Biochemist: The target is a HalOD1 output domain-containing protein from an unclassified Haladaptatus, and the binder is an antibody Fv.

Target sequence: MCANRASAVALEALVQYDDLDLDEMGLRLYDLVDPEALDSLFCHQEESAPSVEFEVCDATVHVWQSDGEIRARVNDEHD

Starting Fv: VH: QVQLQQSRAELARPGASVKMSCKASGYTFTNHNMQWVKQRPGQALEWIGYIAPKDGFTKNNQKFKDKATLTADKSSSTAYMQLSSLTSDDSAVYYCARDGLLSSYWGQGTTLTVSS VL: DIVLTQSPAILSVTPGDSVSLSCRASQSISFFVHWYQQRSHESPRLLITYAKYRASGIPSRFSGNGSGTDFTLNINSVETEDFGMYFCQQAYTPPETFGGGTKLEIK

The predicted pose of the binder on its target:
Amino acid sequence: MCANRASAVALEALVQYDDLDLDEMGLRLYDLVDPEALDSLFCHQEESAPSVEFEVCDATVHVWQSDGEIRARVNDEHD
Amino acid sequence: QVQLQQSRAELARPGASVKMSCKASGYTFTNHNMQWVKQRPGQALEWIGYIAPKDGFTKNNQKFKDKATLTADKSSSTAYMQLSSLTSDDSAVYYCARDGLLSSYWGQGTTLTVSS
Amino acid sequence: DIVLTQSPAILSVTPGDSVSLSCRASQSISFFVHWYQQRSHESPRLLITYAKYRASGIPSRFSGNGSGTDFTLNINSVETEDFGMYFCQQAYTPPETFGGGTKLEIK
Repeated sequence: MCANRASAVALEALVQYDDLDLDEMGLRLYDLVDPEALDSLFCHQEESAPSVEFEVCDATVHVWQSDGEIRARVNDEHD
Repeated sequence: QVQLQQSRAELARPGASVKMSCKASGYTFTNHNMQWVKQRPGQALEWIGYIAPKDGFTKNNQKFKDKATLTADKSSSTAYMQLSSLTSDDSAVYYCARDGLLSSYWGQGTTLTVSS
Repeated sequence: DIVLTQSPAILSVTPGDSVSLSCRASQSISFFVHWYQQRSHESPRLLITYAKYRASGIPSRFSGNGSGTDFTLNINSVETEDFGMYFCQQAYTPPETFGGGTKLEIK
């Protein structure tokens, strides 16, 4: 079955993003996006490639599926 | 250095209420949720919930919805937990904890004893 | 509620031994597991966050792995200050829950 990959990919992207002080943010992922819902959305085999965005402080996390792989990116919206 | 200083041990009778405190220092109080955890001897830790001091939002374990009320005072950098309608099952050590994504700091605990 | 089952309940070892502590979840929780150490009469101390990331100031002899339902805390070459209780916690979905703990004790 699906291994909760979308939530894991999103968290990995956040942990690796240098411009956010995540230790100072005091956040649980479930306060930003429902990880069960996120993982369920990306588990649907018969659907279009899903795409989700959610905000963390001044940044946006984008989670999407491309070629069967779940990807995430953190974008700083200060531009 | 992050510090969470909890209020002193409490002794209470059944049916009473107590309000314990957790004073934060060494960080920006409104940037972090404050968690509350119960620990009875010989039992698993129990998550009570958290408060977001920035706006007072709380997320509570349904098990504690009628037992524990979480509040925060931004001006004193202090989180509070009130326990109501006390019974002997409420006897435990209660911890406050500040979570970041990669860190967690815990207070020293407040022991509550409920006895006749 | 998601149940976390830790095993073994007690682990008796000699300093210098390497050990693994297990935490199993009743449903998949991705890697949203945290590991804590609690020495006698002390507050819990975060060791590992999100299954594999070592918390600040934690010695490299501590490591974690796993995803889904099966998680492991590893302690390479146990030192005398490592004896105490170890808890896992899930923070995948509320209510957050803790395992019952593994006591690491001197043989």

How does this design sit?

Structural biologist: The structures and binding outcomes here are all computed, not measured. Numbering is sequential along each chain, with H: marking the heavy chain, L: the light chain and no prefix the target.

The heavy chain meets the target loop from Leu22 to Arg28 and reaches Tyr30 and Asp31. The light chain covers the helix from Ser7 to Val15 and extends to Pro35, Glu36 and Asp39. Both chains contact Arg28, which forms salt bridges with H:Asp99 and L:Glu96. This design is our initial parent sequence.

Biochemist: What happens with L:F32Y+L:Y92Q?

Structural biologist: The predicted effect is negative. In the parent, L:Phe32 rests against Ser7 and Leu29, while L:Tyr92 lies along Pro35 and Glu36 and hydrogen-bonds to Asn4, Asp39 and the Pro35 backbone. The candidate cannot be placed reliably, so its contacts are unknown and neither mutation can be singled out.

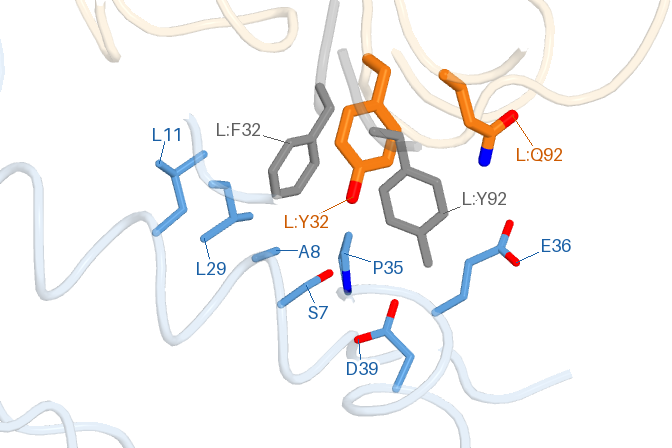
L:F32Y+L:Y92Q near Ser7, Leu29, Pro35 and Asp39, with old side chains gray, new ones orange and target residues blue. Throughout, dashed lines are the polar contacts of just the one model drawn; the text goes by what most predictions agree on, which may be fewer bonds.

Biochemist: And H:H32F, in CDR-H1?

Structural biologist: It is predicted to be neutral. Histidine hydrogen-bonds to the backbone of Asp23 and Glu24, whereas phenylalanine lies along the whole stretch from Asp23 to Gly26. Broader contact may offset the lost bonds. The parent stays.

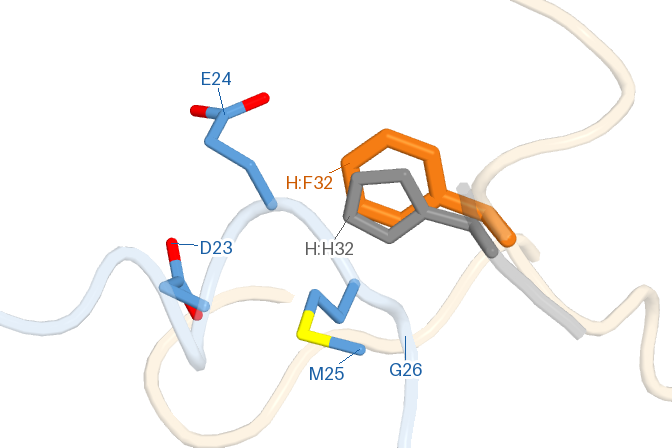
H:H32F beside Asp23, Glu24, Met25 and Gly26.

Biochemist: How about H:L102F+L:S30Y?

Structural biologist: Predicted affinity decreases. The parent's H:Leu102 bonds to Asp23 through its backbone, and L:Ser30 bonds to Ser7 and the Asn4 backbone. Two added rings could crowd the interface, but the modelled complex is too uncertain to show that.

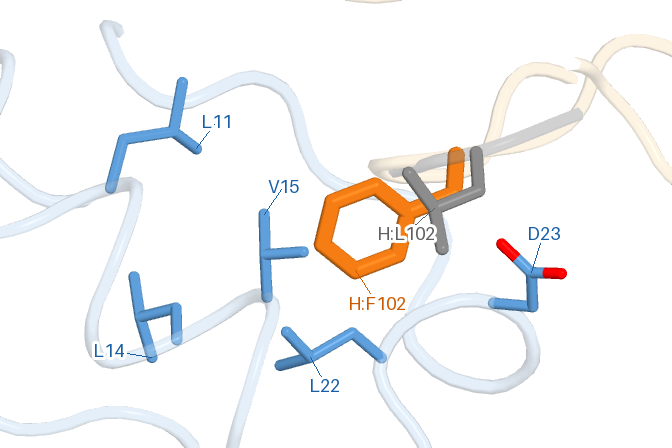
H:L102F with Leu11, Leu14, Val15, Leu22 and Asp23.

Biochemist: What does L:Y50L do?

Structural biologist: Predicted affinity holds steady, so the parent remains. Leucine touches Leu11 as tyrosine does, suggesting that a nonpolar contact suffices here without a ring or hydroxyl.

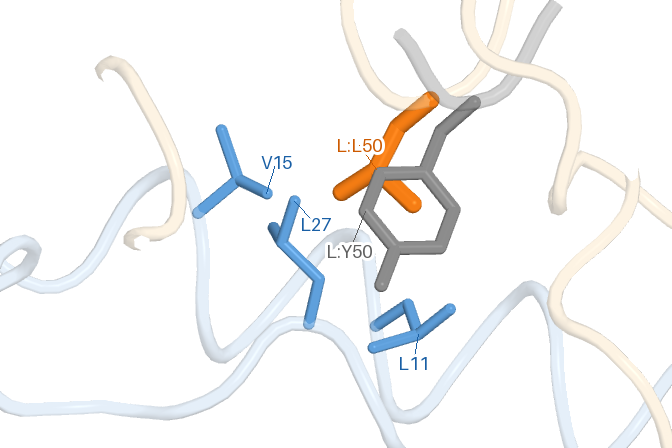
L:Y50L with Leu11, Val15 and Leu27.

Biochemist: And L:K52R, also in CDR-L2?

Structural biologist: The predicted effect is neutral. Arginine keeps the positive charge and the salt bridge to Glu12, while H:Leu101 loses contact with Leu11. We keep lysine.

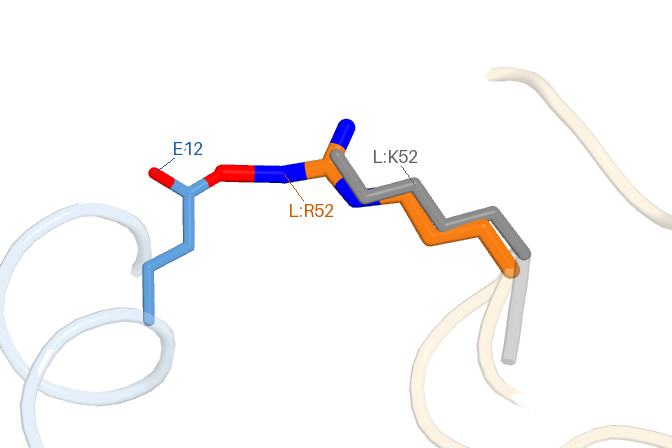
L:K52R opposite Glu12.

Biochemist: What about L:F31L, in CDR-L1?

Structural biologist: It is predicted to be beneficial. Both side chains sit against Ala8 and Leu11, so the contacts don't explain the gain, though a smaller, more flexible group may fit the helix better. This candidate becomes the parent sequence.

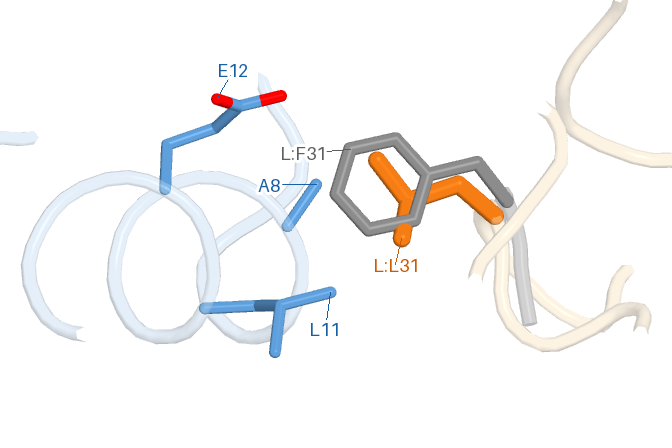
L:F31L beside Ala8, Leu11 and Glu12.

Biochemist: How does L:E96Q fare?

Structural biologist: It is far less likely to bind, by the model. Glutamate forms a salt bridge with Arg28 and a hydrogen bond with Tyr30. Glutamine loses both and merely rests against Tyr30. L:His34 and L:Tyr36 pick up Arg28, but H:Tyr50 loses Asp31 and L:Ser30 loses its bond to Ser7. Since the two side chains are nearly the same size, the missing charge is the likely cause.

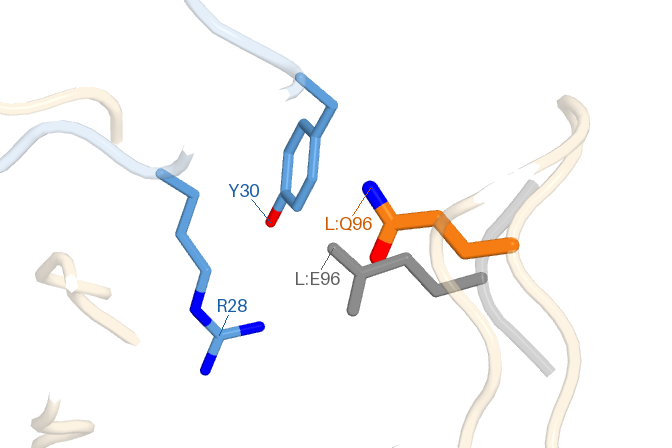
L:E96Q with Arg28 and Tyr30.

Biochemist: And L:Y92V, in the same loop?

Structural biologist: That is predicted to be deleterious. In this parent, tyrosine covers Pro35 and Glu36 and hydrogen-bonds to Asp39. Valine only grazes Tyr30, Pro35 and Glu36, and L:Ser30 trades its Ser7 bond for contact with Arg5. Valine seems too short to cover this patch, and it has no hydroxyl for Asp39.

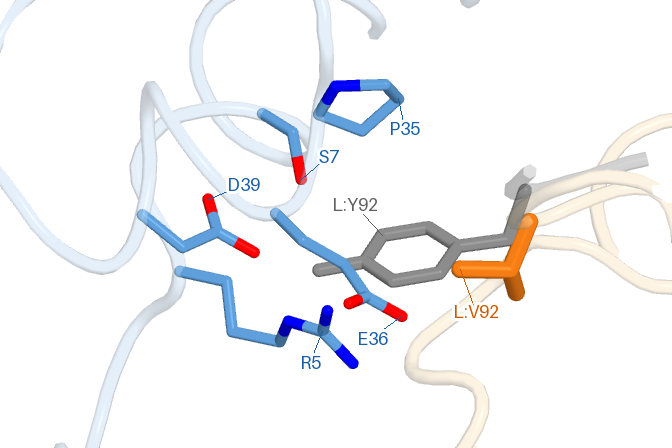
L:Y92V with Arg5, Ser7, Pro35, Glu36 and Asp39.

Biochemist: What comes of L:Y53L+L:Y92E?

Structural biologist: Predicted affinity decreases sharply. The pair replaces the ring touching Val15 and the ring over Pro35, and no dependable structure emerges. A glutamate near Glu36 and Asp39 could be repelled, but that is an inference, and L:Y53L may also contribute.

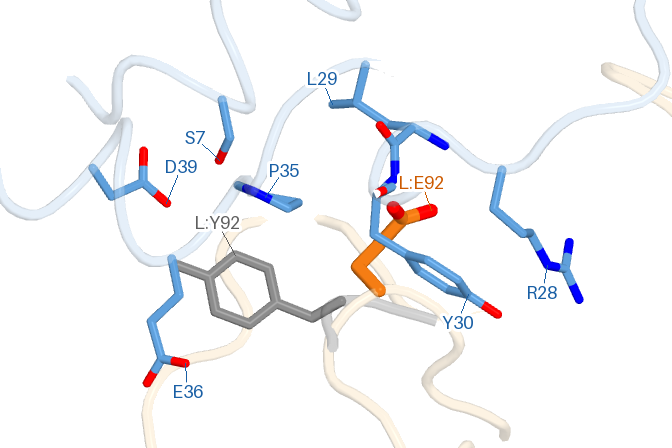
L:Y92E laid onto the parent's pose, with Tyr30, Pro35, Glu36 and Asp39.

Biochemist: And H:Y50W+L:S30Q?

Structural biologist: The predicted effect is strongly negative. Tryptophan keeps a hydrogen bond to Asp31 but loses tyrosine's snug contact with it. Glutamine gives up serine's bond to Ser7 and only brushes Arg5 and Asp39. L:Thr93 gains a bond to Glu36, but the bonds from H:Asn33 to Asp31 and from L:Glu96 to Tyr30 disappear, as does L:Ala91's contact with Arg28. This candidate cannot separate the two mutations.

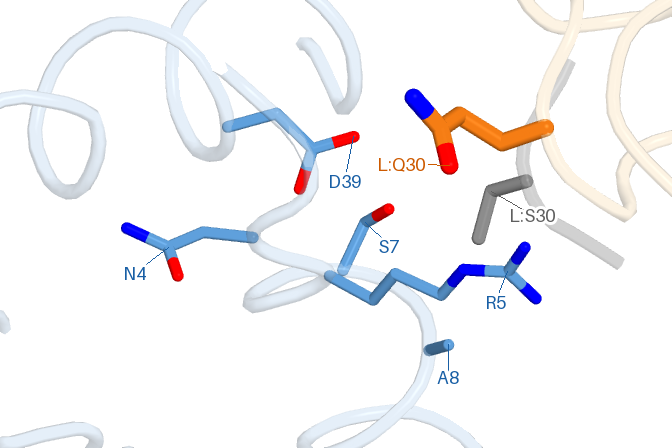
L:S30Q with Asn4, Arg5, Ser7, Ala8 and Asp39.

Biochemist: What about H:G100S+H:L101F, in CDR-H3?

Structural biologist: This candidate is more likely to bind, by the model. Glycine only skims the target loop, whereas serine nestles against Asp23 and hydrogen-bonds to its backbone. Phenylalanine retains leucine's contacts with Leu11, Leu22 and Met25, including the backbone bond to Met25, and adds Leu14 and Leu29. A new polar anchor and a better-filled hydrophobic patch could each help. Both mutations enter the parent sequence.

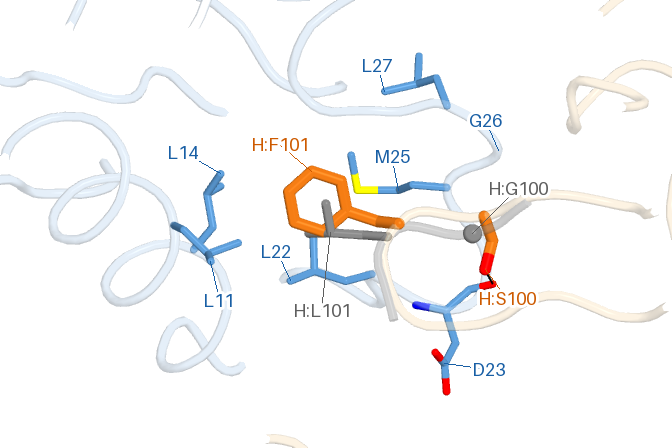
H:G100S+H:L101F with Leu11, Leu14, Leu22, Asp23 and Met25.

Biochemist: How does H:H32F+L:A91V do?

Structural biologist: The predicted effect is positive. Phenylalanine adds Met25 to histidine's contacts with Glu24 and Gly26, and valine meets Arg28 as alanine does, perhaps filling more space. H:H32F alone is predicted to be neutral on the starting design, but the background has changed, so valine cannot take sole credit. Both are carried forward.

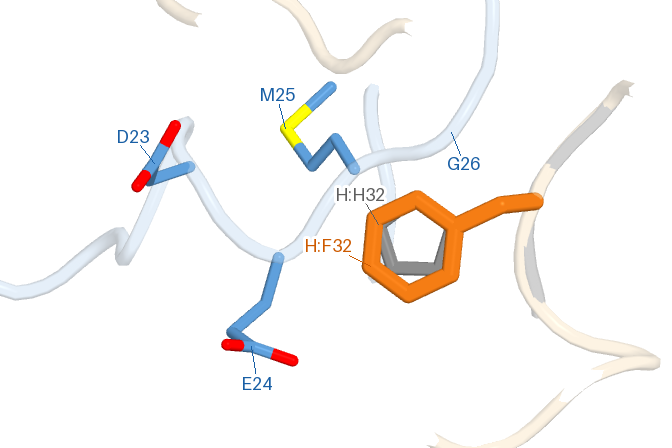
H:H32F along Asp23, Glu24, Met25 and Gly26.

Biochemist: And L:S30Q by itself?

Structural biologist: Predicted affinity is essentially unchanged, and the parent stands. Serine bonds to Ser7 and the Ala8 backbone. The longer glutamine touches Ala8 and bonds instead to Asp39 and the Asn4 backbone, apparently an even trade. That casts suspicion on H:Y50W in the earlier pair, although the parent there is different.

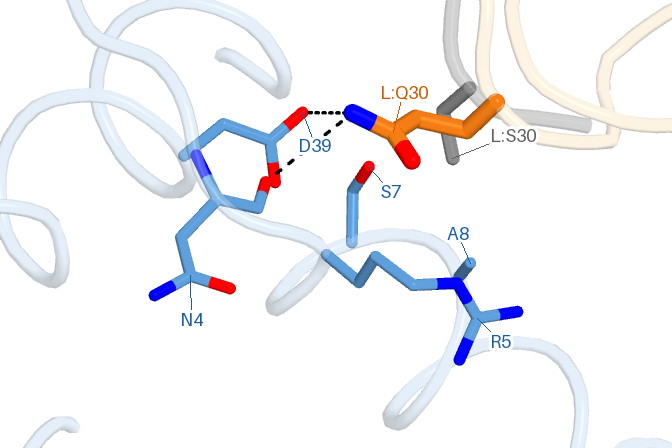
L:S30Q among Asn4, Ser7, Ala8 and Asp39.

Biochemist: What does L:F32L give?

Structural biologist: It is predicted to be neutral. Phenylalanine touches Ser7, Leu11 and Leu29. Leucine keeps Leu29 and picks up Pro35, while H:Phe101 gains Leu27. Either hydrophobic side chain seems adequate, and phenylalanine stays.

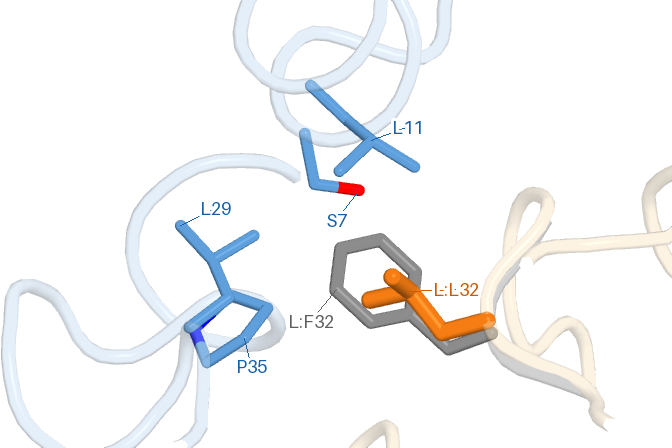
L:F32L with Ser7, Leu11, Leu29 and Pro35.

Biochemist: How about H:D99L+L:S30Q?

Structural biologist: The pair is predicted to be strongly deleterious. Leucine forfeits aspartate's salt bridge and scarcely reaches Gly26 or Arg28, while glutamine again bonds to Asp39 and the Asn4 backbone. Some contacts appear elsewhere, but H:Asn33 loses its backbone bond to Gly26 and H:Lys59 leaves Tyr30. Because L:S30Q alone is tolerated on this parent, H:D99L is the likelier cause.

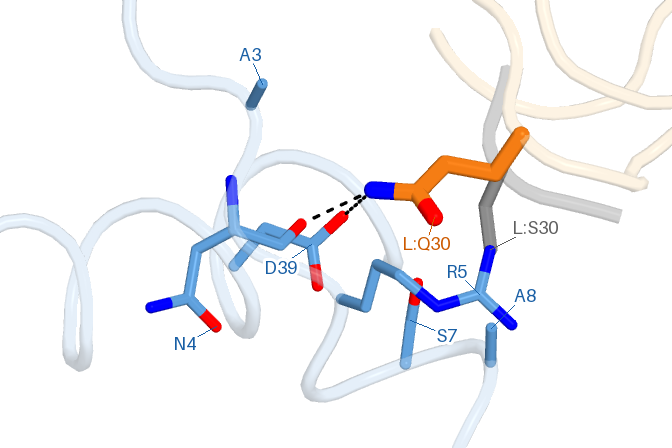
L:S30Q with Asn4, Arg5, Ser7, Ala8 and Asp39.

Biochemist: And H:S103F+L:E96Q?

Structural biologist: By the model, this candidate is much less likely to bind. Serine has little contact with Asp23 in this parent, whereas phenylalanine leans on it and bonds to it through the backbone. Glutamine, however, loses the Arg28 salt bridge and the Tyr30 hydrogen bond, and H:Tyr50 again lets go of Asp31. That resembles L:E96Q alone, leaving the effect of H:S103F unresolved.

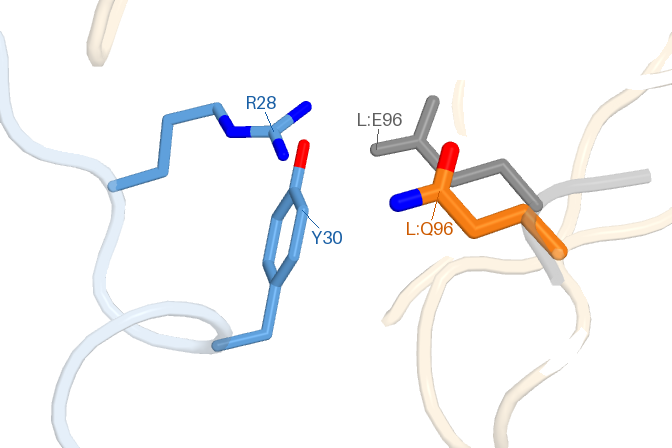
L:E96Q beside Arg28 and Tyr30.

Biochemist: What happens with H:D99L alone?

Structural biologist: Predicted affinity decreases steeply. Leucine still touches Arg28 but cannot pair with its charge. H:Gln35 gains a hydrogen bond to Arg28, yet the backbone bonds to Met25 and Gly26 go, along with H:Tyr50's bond to Asp31. The salt bridge appears to help hold the surrounding interface in place, and this mutation is enough to account for the large drop seen alongside L:S30Q.

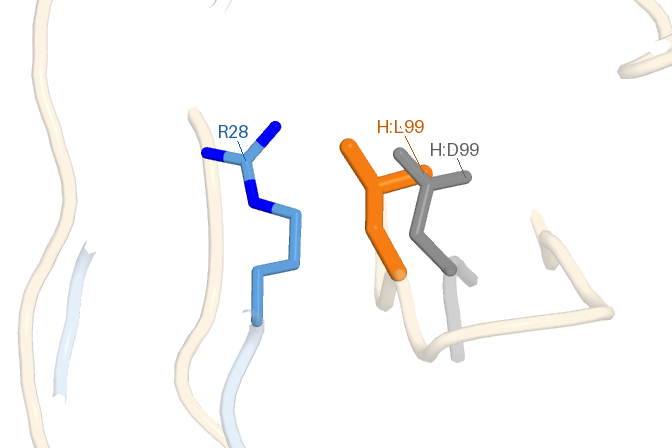
H:D99L next to Arg28.

Biochemist: And L:S30M+L:V91T?

Structural biologist: The predicted effect is neutral, so the parent is retained. Methionine exchanges serine's hydrogen bonds for contact with Arg5 and Asp39, and threonine, shaped much like valine, stays against Arg28. H:Asp99 gains a backbone bond to Leu27, while the bonds from H:Asn33 to Gly26 and from H:Tyr50 to Asp31 are lost. These changes may roughly cancel.

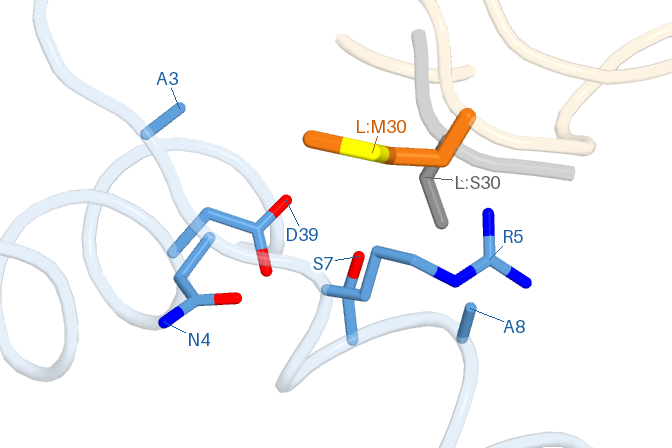
L:S30M with Asn4, Arg5, Ser7, Ala8 and Asp39.

Biochemist: Which design is best overall?

Structural biologist: The one carrying H:H32F+H:G100S+H:L101F+L:F31L+L:A91V. Its predicted affinity is far above that of the starting design, and its interface is modelled with confidence.

Final Fv: VH: QVQLQQSRAELARPGASVKMSCKASGYTFTNFNMQWVKQRPGQALEWIGYIAPKDGFTKNNQKFKDKATLTADKSSSTAYMQLSSLTSDDSAVYYCARDSFLSSYWGQGTTLTVSS VL: DIVLTQSPAILSVTPGDSVSLSCRASQSISLFVHWYQQRSHESPRLLITYAKYRASGIPSRFSGNGSGTDFTLNINSVETEDFGMYFCQQVYTPPETFGGGTKLEIK

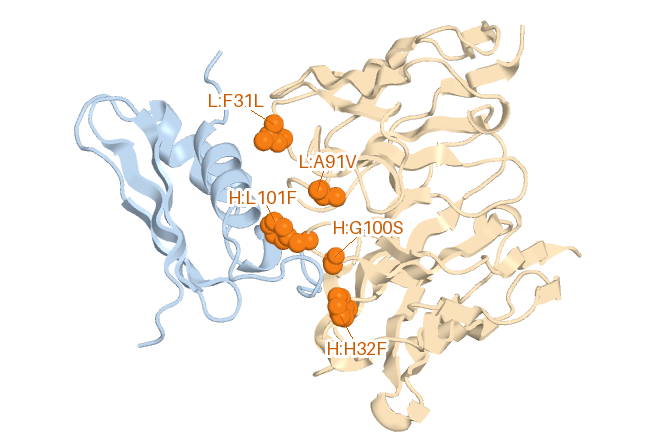
The final complex, with the target pale blue, the binder pale orange and side chains that differ from the start shown as orange spheres.

Biochemist: So what does this target want from a binder?

Structural biologist: Above all, the predictions favor two acidic side chains, H:Asp99 and L:Glu96, paired with Arg28. They also favor L:Tyr92, whose ring covers Pro35 and whose hydroxyl can reach Asp39.

On the hydrophobic face, they favor leucine at L:31 against Ala8 and Leu11. They favor H:Phe101 among Leu11, Leu14, Leu22 and Met25 together with H:Ser100 beside Asp23, and H:Phe32 along the target loop together with L:Val91 beside Arg28. Those gains are supported only as pairs.

Other positions look more permissive: L:32 and L:50 accept leucine in place of a ring, L:52 takes either lysine or arginine opposite Glu12, and L:30 accepts glutamine on the final background.

The predictions argue against removing either charge at Arg28 or shrinking L:Tyr92 to valine. With less certainty, because the evidence comes from paired mutations, they also argue against an acid near Glu36 and Asp39, and against tryptophan in place of H:Tyr50 beside Asp31.